# Refining a minibinder against an ATP-binding cassette domain

The binder covers a largely hydrophobic stretch of β-strands, with its bordering loops and helices, on an ATP-binding cassette domain-containing protein from Actinomycetes. It lays one strand between target strands and rests two helices on the adjoining surface.

Target sequence: ARGGRPAQGLRSHIGMVLQDTWLFGGTIAENISYGAPAGTSMDRIVEAARATHVDRFVRTLPDGYDTVIDDEGSNVSVGEKQLITIARAFLAEPEILVLDEATSSVDTRTEVLIQQAMGRLRTGRTSFVIAHRLSTIRDADVILVMESGRIVEQGTHDGLLAAQGAYARLYEAQFAEPVAEQA

Starting binder: QNYGSMIFKINAGGGMSSEEEIKKILKEIAKILQKAIEEEEDEDDDDEERRIRKRFLKRLASALEAILQ

Predicted structure:
Amino acid sequence: ARGGRPAQGLRSHIGMVLQDTWLFGGTIAENISYGAPAGTSMDRIVEAARATHVDRFVRTLPDGYDTVIDDEGSNVSVGEKQLITIARAFLAEPEILVLDEATSSVDTRTEVLIQQAMGRLRTGRTSFVIAHRLSTIRDADVILVMESGRIVEQGTHDGLLAAQGAYARLYEAQFAEPVAEQA
Amino acid sequence: QNYGSMIFKINAGGGMSSEEEIKKILKEIAKILQKAIEEEEDEDDDDEERRIRKRFLKRLASALEAILQ
């Protein structure tokens, strides 16, 4: 079952990989090919799944790519959901990626696989990333700070630190306490 | 409202960072978000999580348009 979601009307200009990943009631193959052109071959689907570490766990399932995911995605783990949505974006080849860097709720090995898959996905594409790891933000071309639904600052890392505004406060608060222990 | 205080980073695929190139990228992102929101509304159902995501995308698109003035 497809869980009541109609066929996508988008031309897949935006690939989204968010922490609250959305999968619909349908097969794994159908979820991966969401947003891809009609008639996308199974070979293309498997290729995307292999590039993003989905194929490995799918091979452990009795029905493989024909495995049906329920509407809540309760029969796949949080990490598996995220890998499937990365494969979806990889296959669709969108013009712009919207990504969430969040890595909570998954084990360390799955986190590594997700970061590798996201790295492959971002190569050569424009990305808009919800930043949770401020230690990696310095290389951004543009940083936006949003508060209460409004963008209150924009600029580079160095420029925003020099301005001593919202970004500087958020960055210094996070950087001042990273050694407080992650126990 | 799941996105109260947030930091976003943008990387252009070609590594360009002139102020005019950044504005072009932000304008394109806002346009594509708006188009995606319009298409999703035509096919929407009663999923609460999808509604929250759509509202976030609407506010993001509006916020981007506001800074492009």

All structures here are computed, and every verdict on binding is a prediction drawn from them, not a measurement. Each round makes two replacements in the reference, the best design so far.

## The helices and their neighbors

Round 1 pairs L to N at position 33 with R to F at position 50, and the predicted result is a loss in affinity. The variant has no reliable pose. Binder L33 rests on target I14, while R50 has no lasting partner, so putting a polar amide on a hydrophobic contact is a plausible cause.

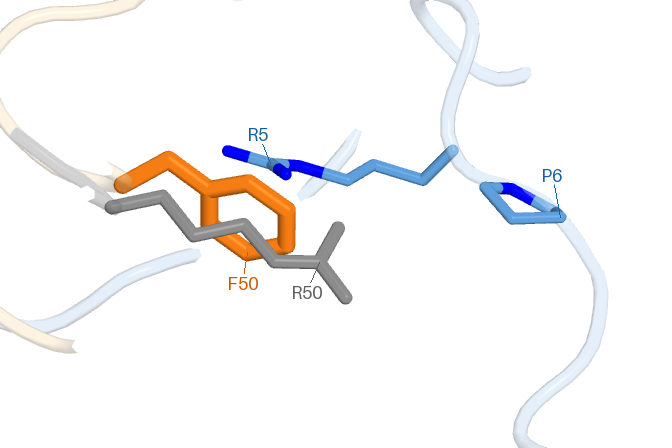
R to F at position 50, overlaid on the earlier pose near target R5 and P6, with the old side chain gray, the new one orange and target residues blue. Throughout, dashed lines are the polar contacts of just the one model drawn; only those that persist from model to model count as bonds in the text.

In round 2, D to S at position 47 with I to A at position 67 likely makes a looser binder. Its placement is uncertain. Binder D47 only grazes target W22, but I67 leans on target I151, which alanine may be too short to reach.

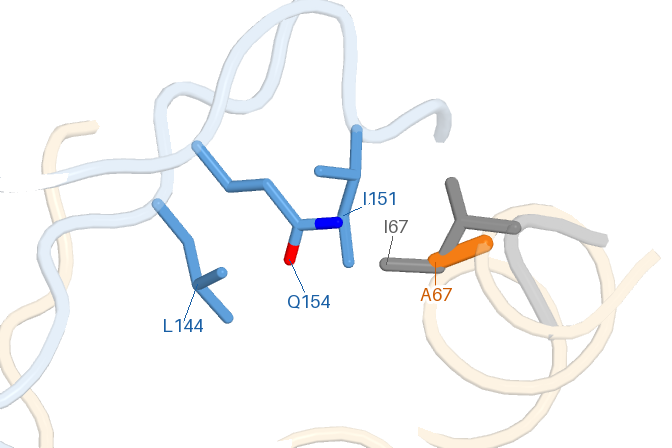
I to A at position 67, beside target L144, I151 and Q154.

Should round 3's I to K at position 7 and R to L at position 53 be made, recognition is predicted to deteriorate. No clear pose emerges. Binder I7 lies against target Y167 and L170, probably a poor home for a charge, and the pair also alters R53, which touches target L18.

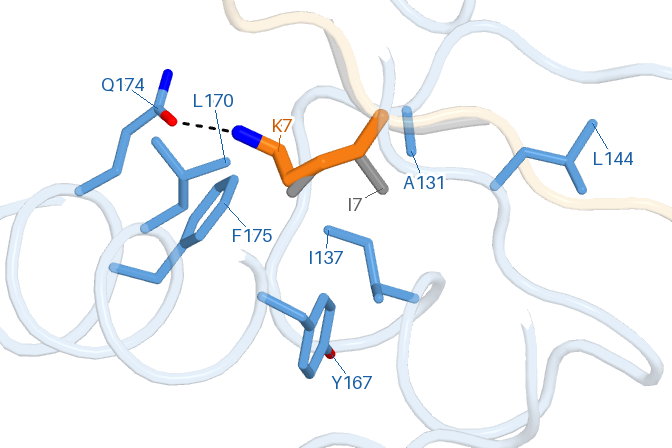
I to K at position 7, near target A131, Y167 and L170.

Incorporating E to I at position 39 and F to A at position 56 in round 4 is expected to reduce affinity. The binder's position becomes doubtful. Its E39 merely brushes target G9, whereas F56 covers target M146, so removing the ring may leave a gap.

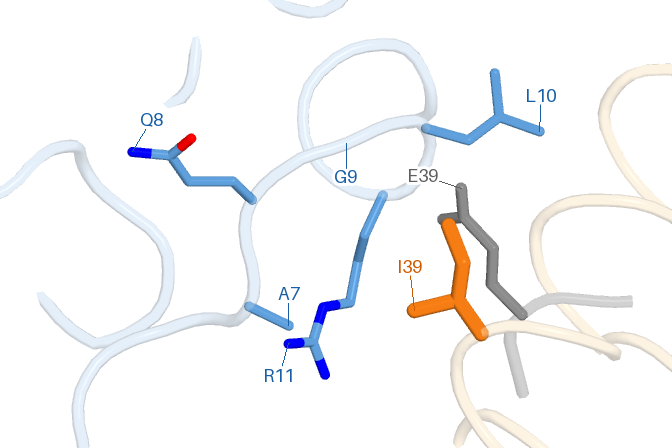
E to I at position 39, near target Q8, G9 and L10.

For round 5, the prediction is that A to T at position 12 with I to M at position 67 leaves binding about unchanged. Binder T12 keeps the backbone hydrogen bond to target D141 and adds bonds to D141 and T126. Binder M67 still meets target I151 and also reaches Q154. The extra contacts bring no evident benefit, and the reference stays.

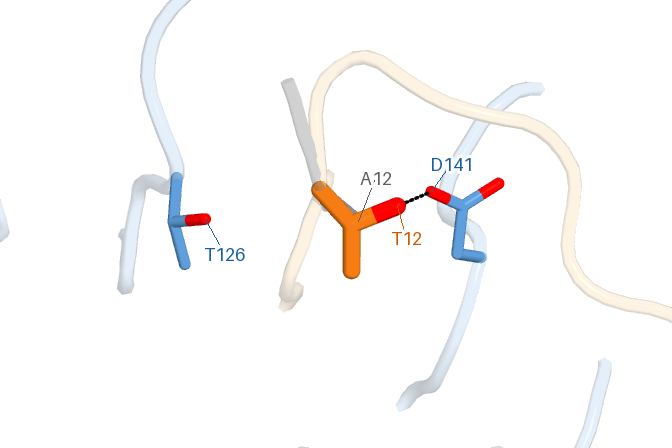
A to T at position 12, beside target T126 and D141.

## The binder's strand and its surroundings

Round 6's variant, F to Y at position 8 with E to F at position 43, shows a computed loss in affinity. It finds no dependable pose. Binder E43 hardly meets target Q8, but F8 sits among target F128, I130, L144 and M146, where a hydroxyl could be buried without a partner.

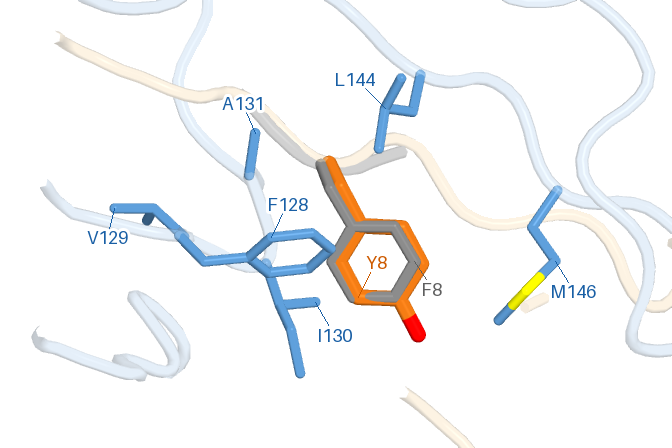
F to Y at position 8, among target F128, I130, L144 and M146.

In round 7, K to G at position 9 with A to V at position 36 likely makes the binder neither tighter nor looser. Glycine keeps the backbone bond to target V129 but gives up lysine's packing, its salt bridge to target E101 and its hydrogen bond to T136. It also removes a positive charge near target R122, which now bonds to binder N11. Binder V36 loses alanine's contact with target L10. These effects may cancel, and neither replacement is kept.

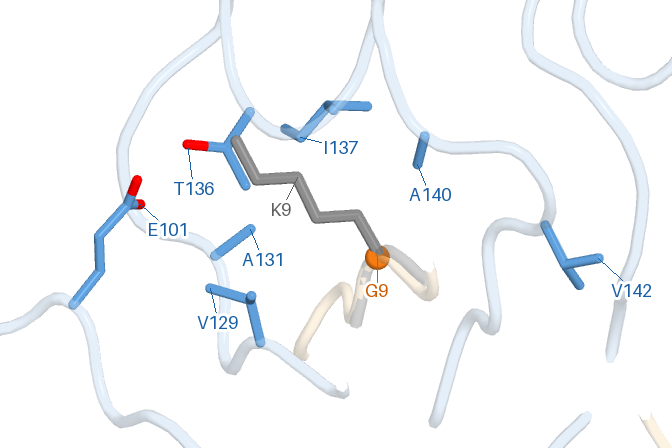
K to G at position 9, near target E101, V129 and T136.

With round 8's G to Y at position 4 and F to M at position 56, recognition is expected to worsen. The pose is unresolved. Binder G4 bonds through its backbone to target S148 in a loop that tyrosine might distort, and methionine may cover target M146 less well than a ring.

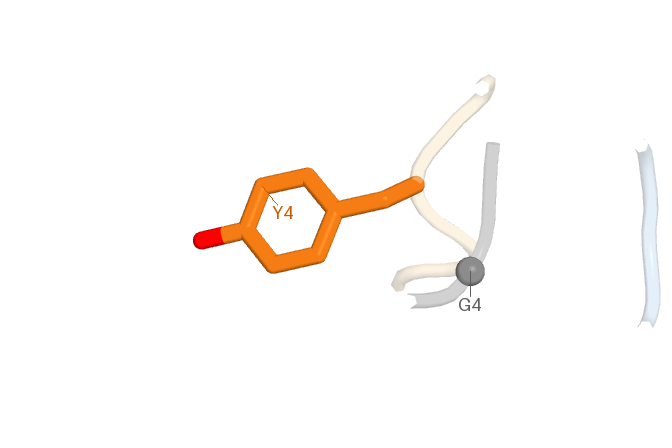
G to Y at position 4, with no target residue close enough to draw.

Incorporating S to G at position 5 and I to A at position 67 in round 9 lowers predicted affinity. No trustworthy pose results. Binder S5 only skims target M146 and E147, though glycine could loosen the strand. Alanine at 67 recurs from round 2, adding to the suspicion that target I151 needs a larger partner.

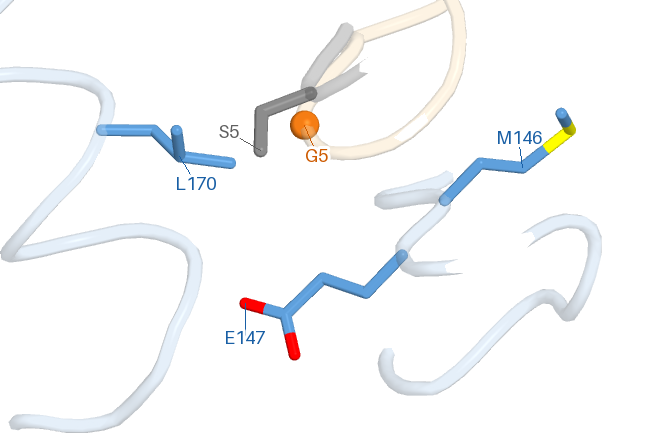
S to G at position 5, near target M146, E147 and L170.

In round 10, the forecast is that F to Y at position 8 with A to M at position 12 weakens binding. Placement is again unreliable. Methionine might disturb the binder loop's bond to target D141, but the tyrosine shared with round 6 makes a buried hydroxyl the simpler inference.

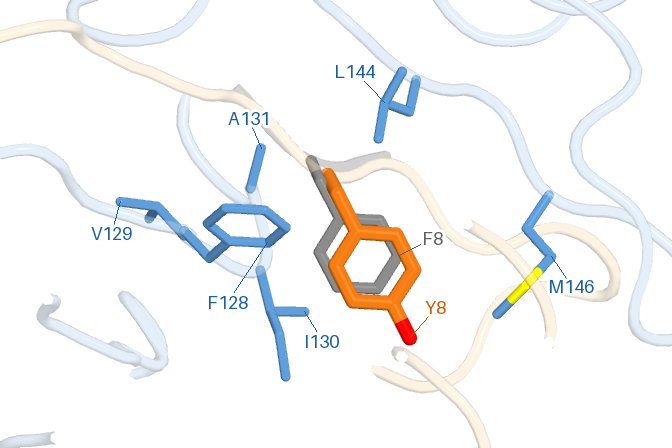
F to Y at position 8, facing target F128, I130 and M146.

Round 11 combines S to A at position 5 with L to H at position 57, for a modelled loss in affinity. The variant lacks a convincing pose. Binder S5 makes only glancing contact and L57 none that persists, so the contacts do not explain this result.

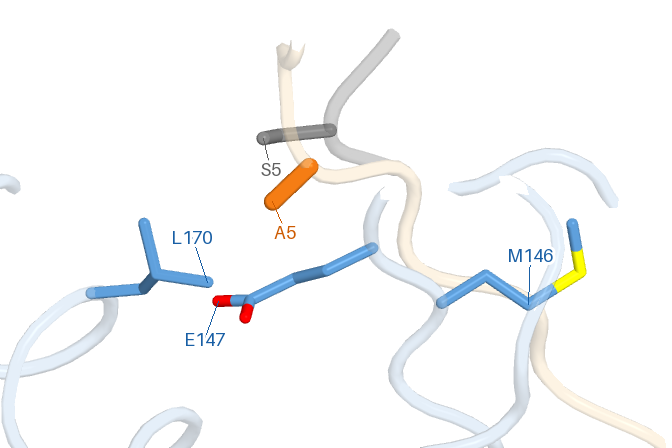
S to A at position 5, beside target M146, E147 and L170.

In round 12, S to I at position 17 with L to F at position 57 probably gives a looser binder. Its pose is in doubt. Binder S17 scarcely reaches target D141, and the contacts offer no explanation, although both this round and the previous one put a ring in place of binder L57.

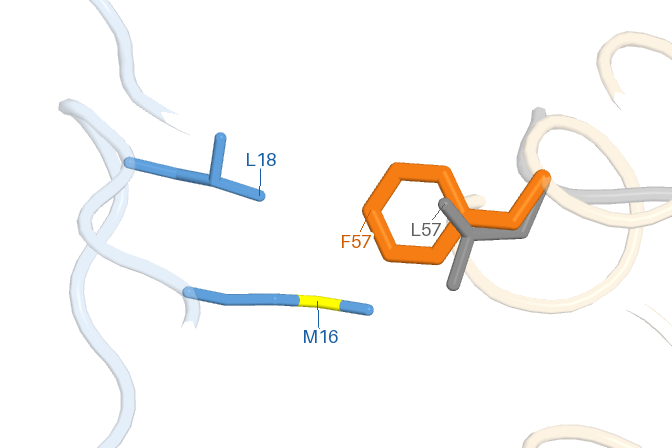
L to F at position 57, overlaid on the earlier pose near target M16 and L18.

## The hydrophobic face and the loops around it

Should round 13's K to G at position 9 and I to S at position 29 be made, recognition is predicted to improve greatly. Binder G9 again keeps only its backbone bond to target V129, and binder N11 bonds to target R122. Binder S29 lets go of target I96 but still touches F128, which binder L26 now meets too.

The smaller side chain may let the helix settle closer. Since glycine at 9 brings no net gain in round 7, serine or the combination may matter, but neither is tested alone. This variant becomes the reference.

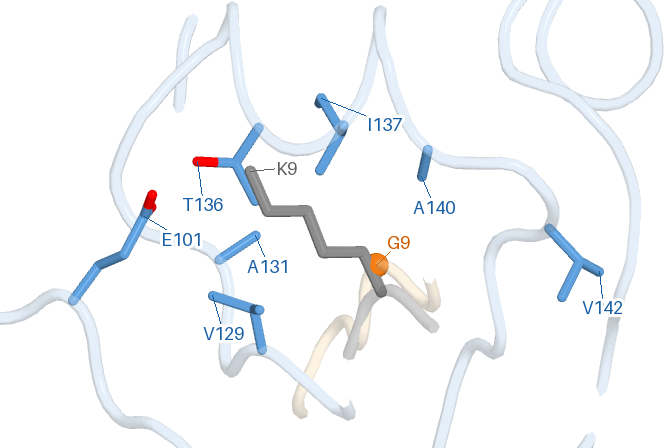
K to G at position 9, near target E101, V129 and A140.

Incorporating N to H at position 11 and A to P at position 12 in round 14 is expected to reduce affinity sharply. Binder H11 retains bonds to target R122 and S127, but trades the bond to the D139 backbone for packing on V129, D139 and A140. Proline has no backbone NH, and binder P12 touches target D141 without the former hydrogen bond. The lost bonds probably outweigh the added packing.

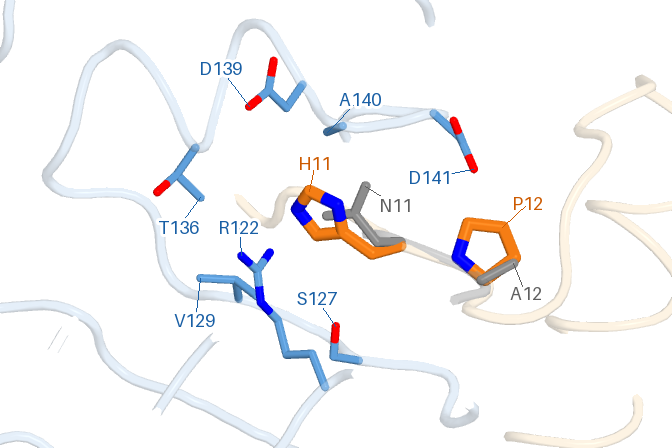
N to H at position 11 and A to P at position 12, near target R122, D139 and D141.

For round 15, the prediction is that L to F at position 33 with E to R at position 49 strengthens binding. Binder L33 touches target I14 and I96, and phenylalanine extends that reach to V98 and F128, apparently filling the hydrophobic surface better. Binder R49 keeps glutamate's contact with target W22 while removing a negative charge near target D20. Either could help, and both enter the reference.

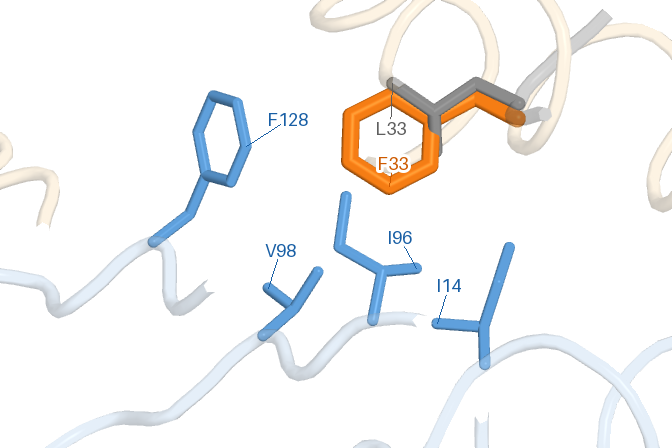
L to F at position 33, among target I14, I96, V98 and F128.

Round 16's variant, G to S at position 4 with G to P at position 13, shows a computed gain in affinity. Binder S4 preserves the backbone bond to target S148. Binder P13 rests on target G124 and R125, which glycine only grazes, and binder N11 and M16 gain contact with target D141. Replacing flexible glycines may steady both loops, and the pair is carried forward.

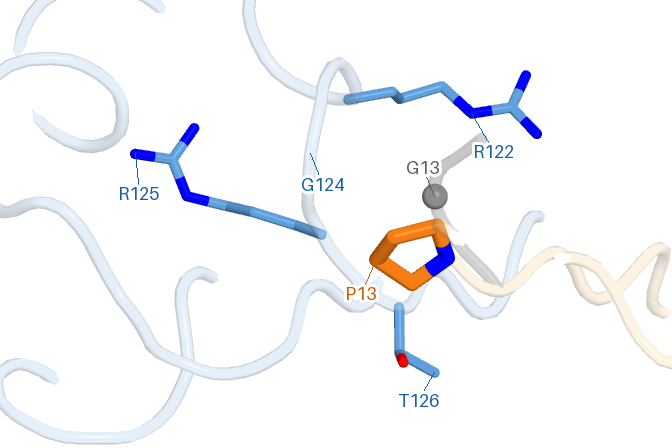
G to P at position 13, beside target G124 and R125.

In round 17, F to I at position 8 with R to K at position 53 likely leaves the binder about as tight as the reference. Binder I8 keeps the backbone bond to target L144 and the contacts with F128 and M146, but loses I130. Binder K53 still touches target M16 and exchanges a hydrogen bond to the D20 backbone for a salt bridge with D20. Both keep the character of the old side chains, which may explain the tolerance. Neither is adopted.

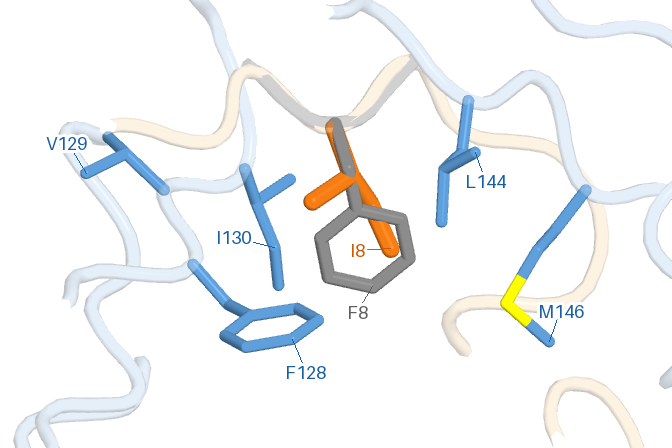
F to I at position 8, among target F128, I130 and M146.

With round 18's P to L at position 13 and F to I at position 33, recognition is predicted to deteriorate severely. Binder L13 touches target G124 but not R125, and binder N11 loses its packing on target A140 and D141. Binder I33 holds target I14 and I96 but no longer reaches V98 or F128. A looser loop and a less well filled surface may both contribute.

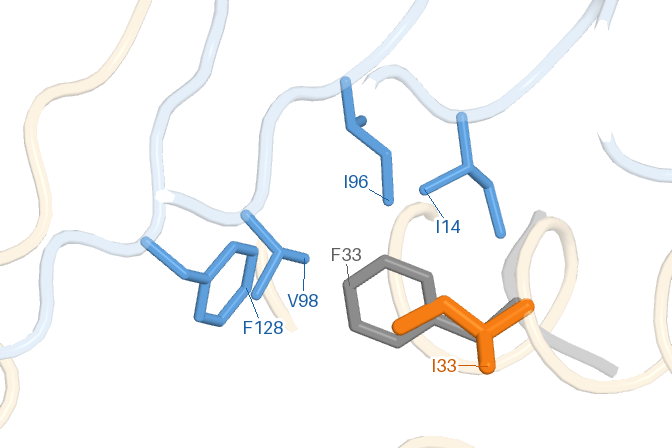
F to I at position 33, near target I14, I96, V98 and F128.

## The whole interface

The best design comes from round 16. It carries S4, G9, P13, S29, F33 and R49, has a confidently modelled interface, and is predicted to bind far better than the start.

Final binder: QNYSSMIFGINAPGGMSSEEEIKKILKESAKIFQKAIEEEEDEDDDDERRRIRKRFLKRLASALEAILQ

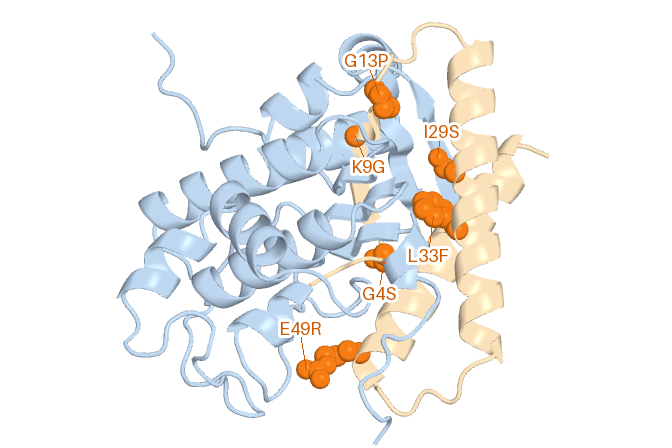
The final complex, with the target pale blue, the binder pale orange and side chains that differ from the start as orange spheres.

The predictions favor a binder strand that hydrogen bonds through its backbone to the target strands on both sides, with hydrophobic side chains at binder positions 7, 8 and 10. Position 8 accepts F or I. At the strand's end, they favor N11, a residue at 12 that can bond to target D141, and P13 against target G124 and R125.

On the helices, they favor an aromatic ring at 33 spanning target I14, I96, V98 and F128, with F56 and L57 nearby and I or M at 67 over target I151. The best design also has small residues at 9 and 29, and arginine in place of an acid at 49 near target D20.

Because replacements come in pairs, individual blame remains an inference. The predictions nonetheless argue against a charge at 7, a hydroxyl at 8, proline at 12, a ring at 57, and shrinking the hydrophobic side chains at 33, 56 or 67.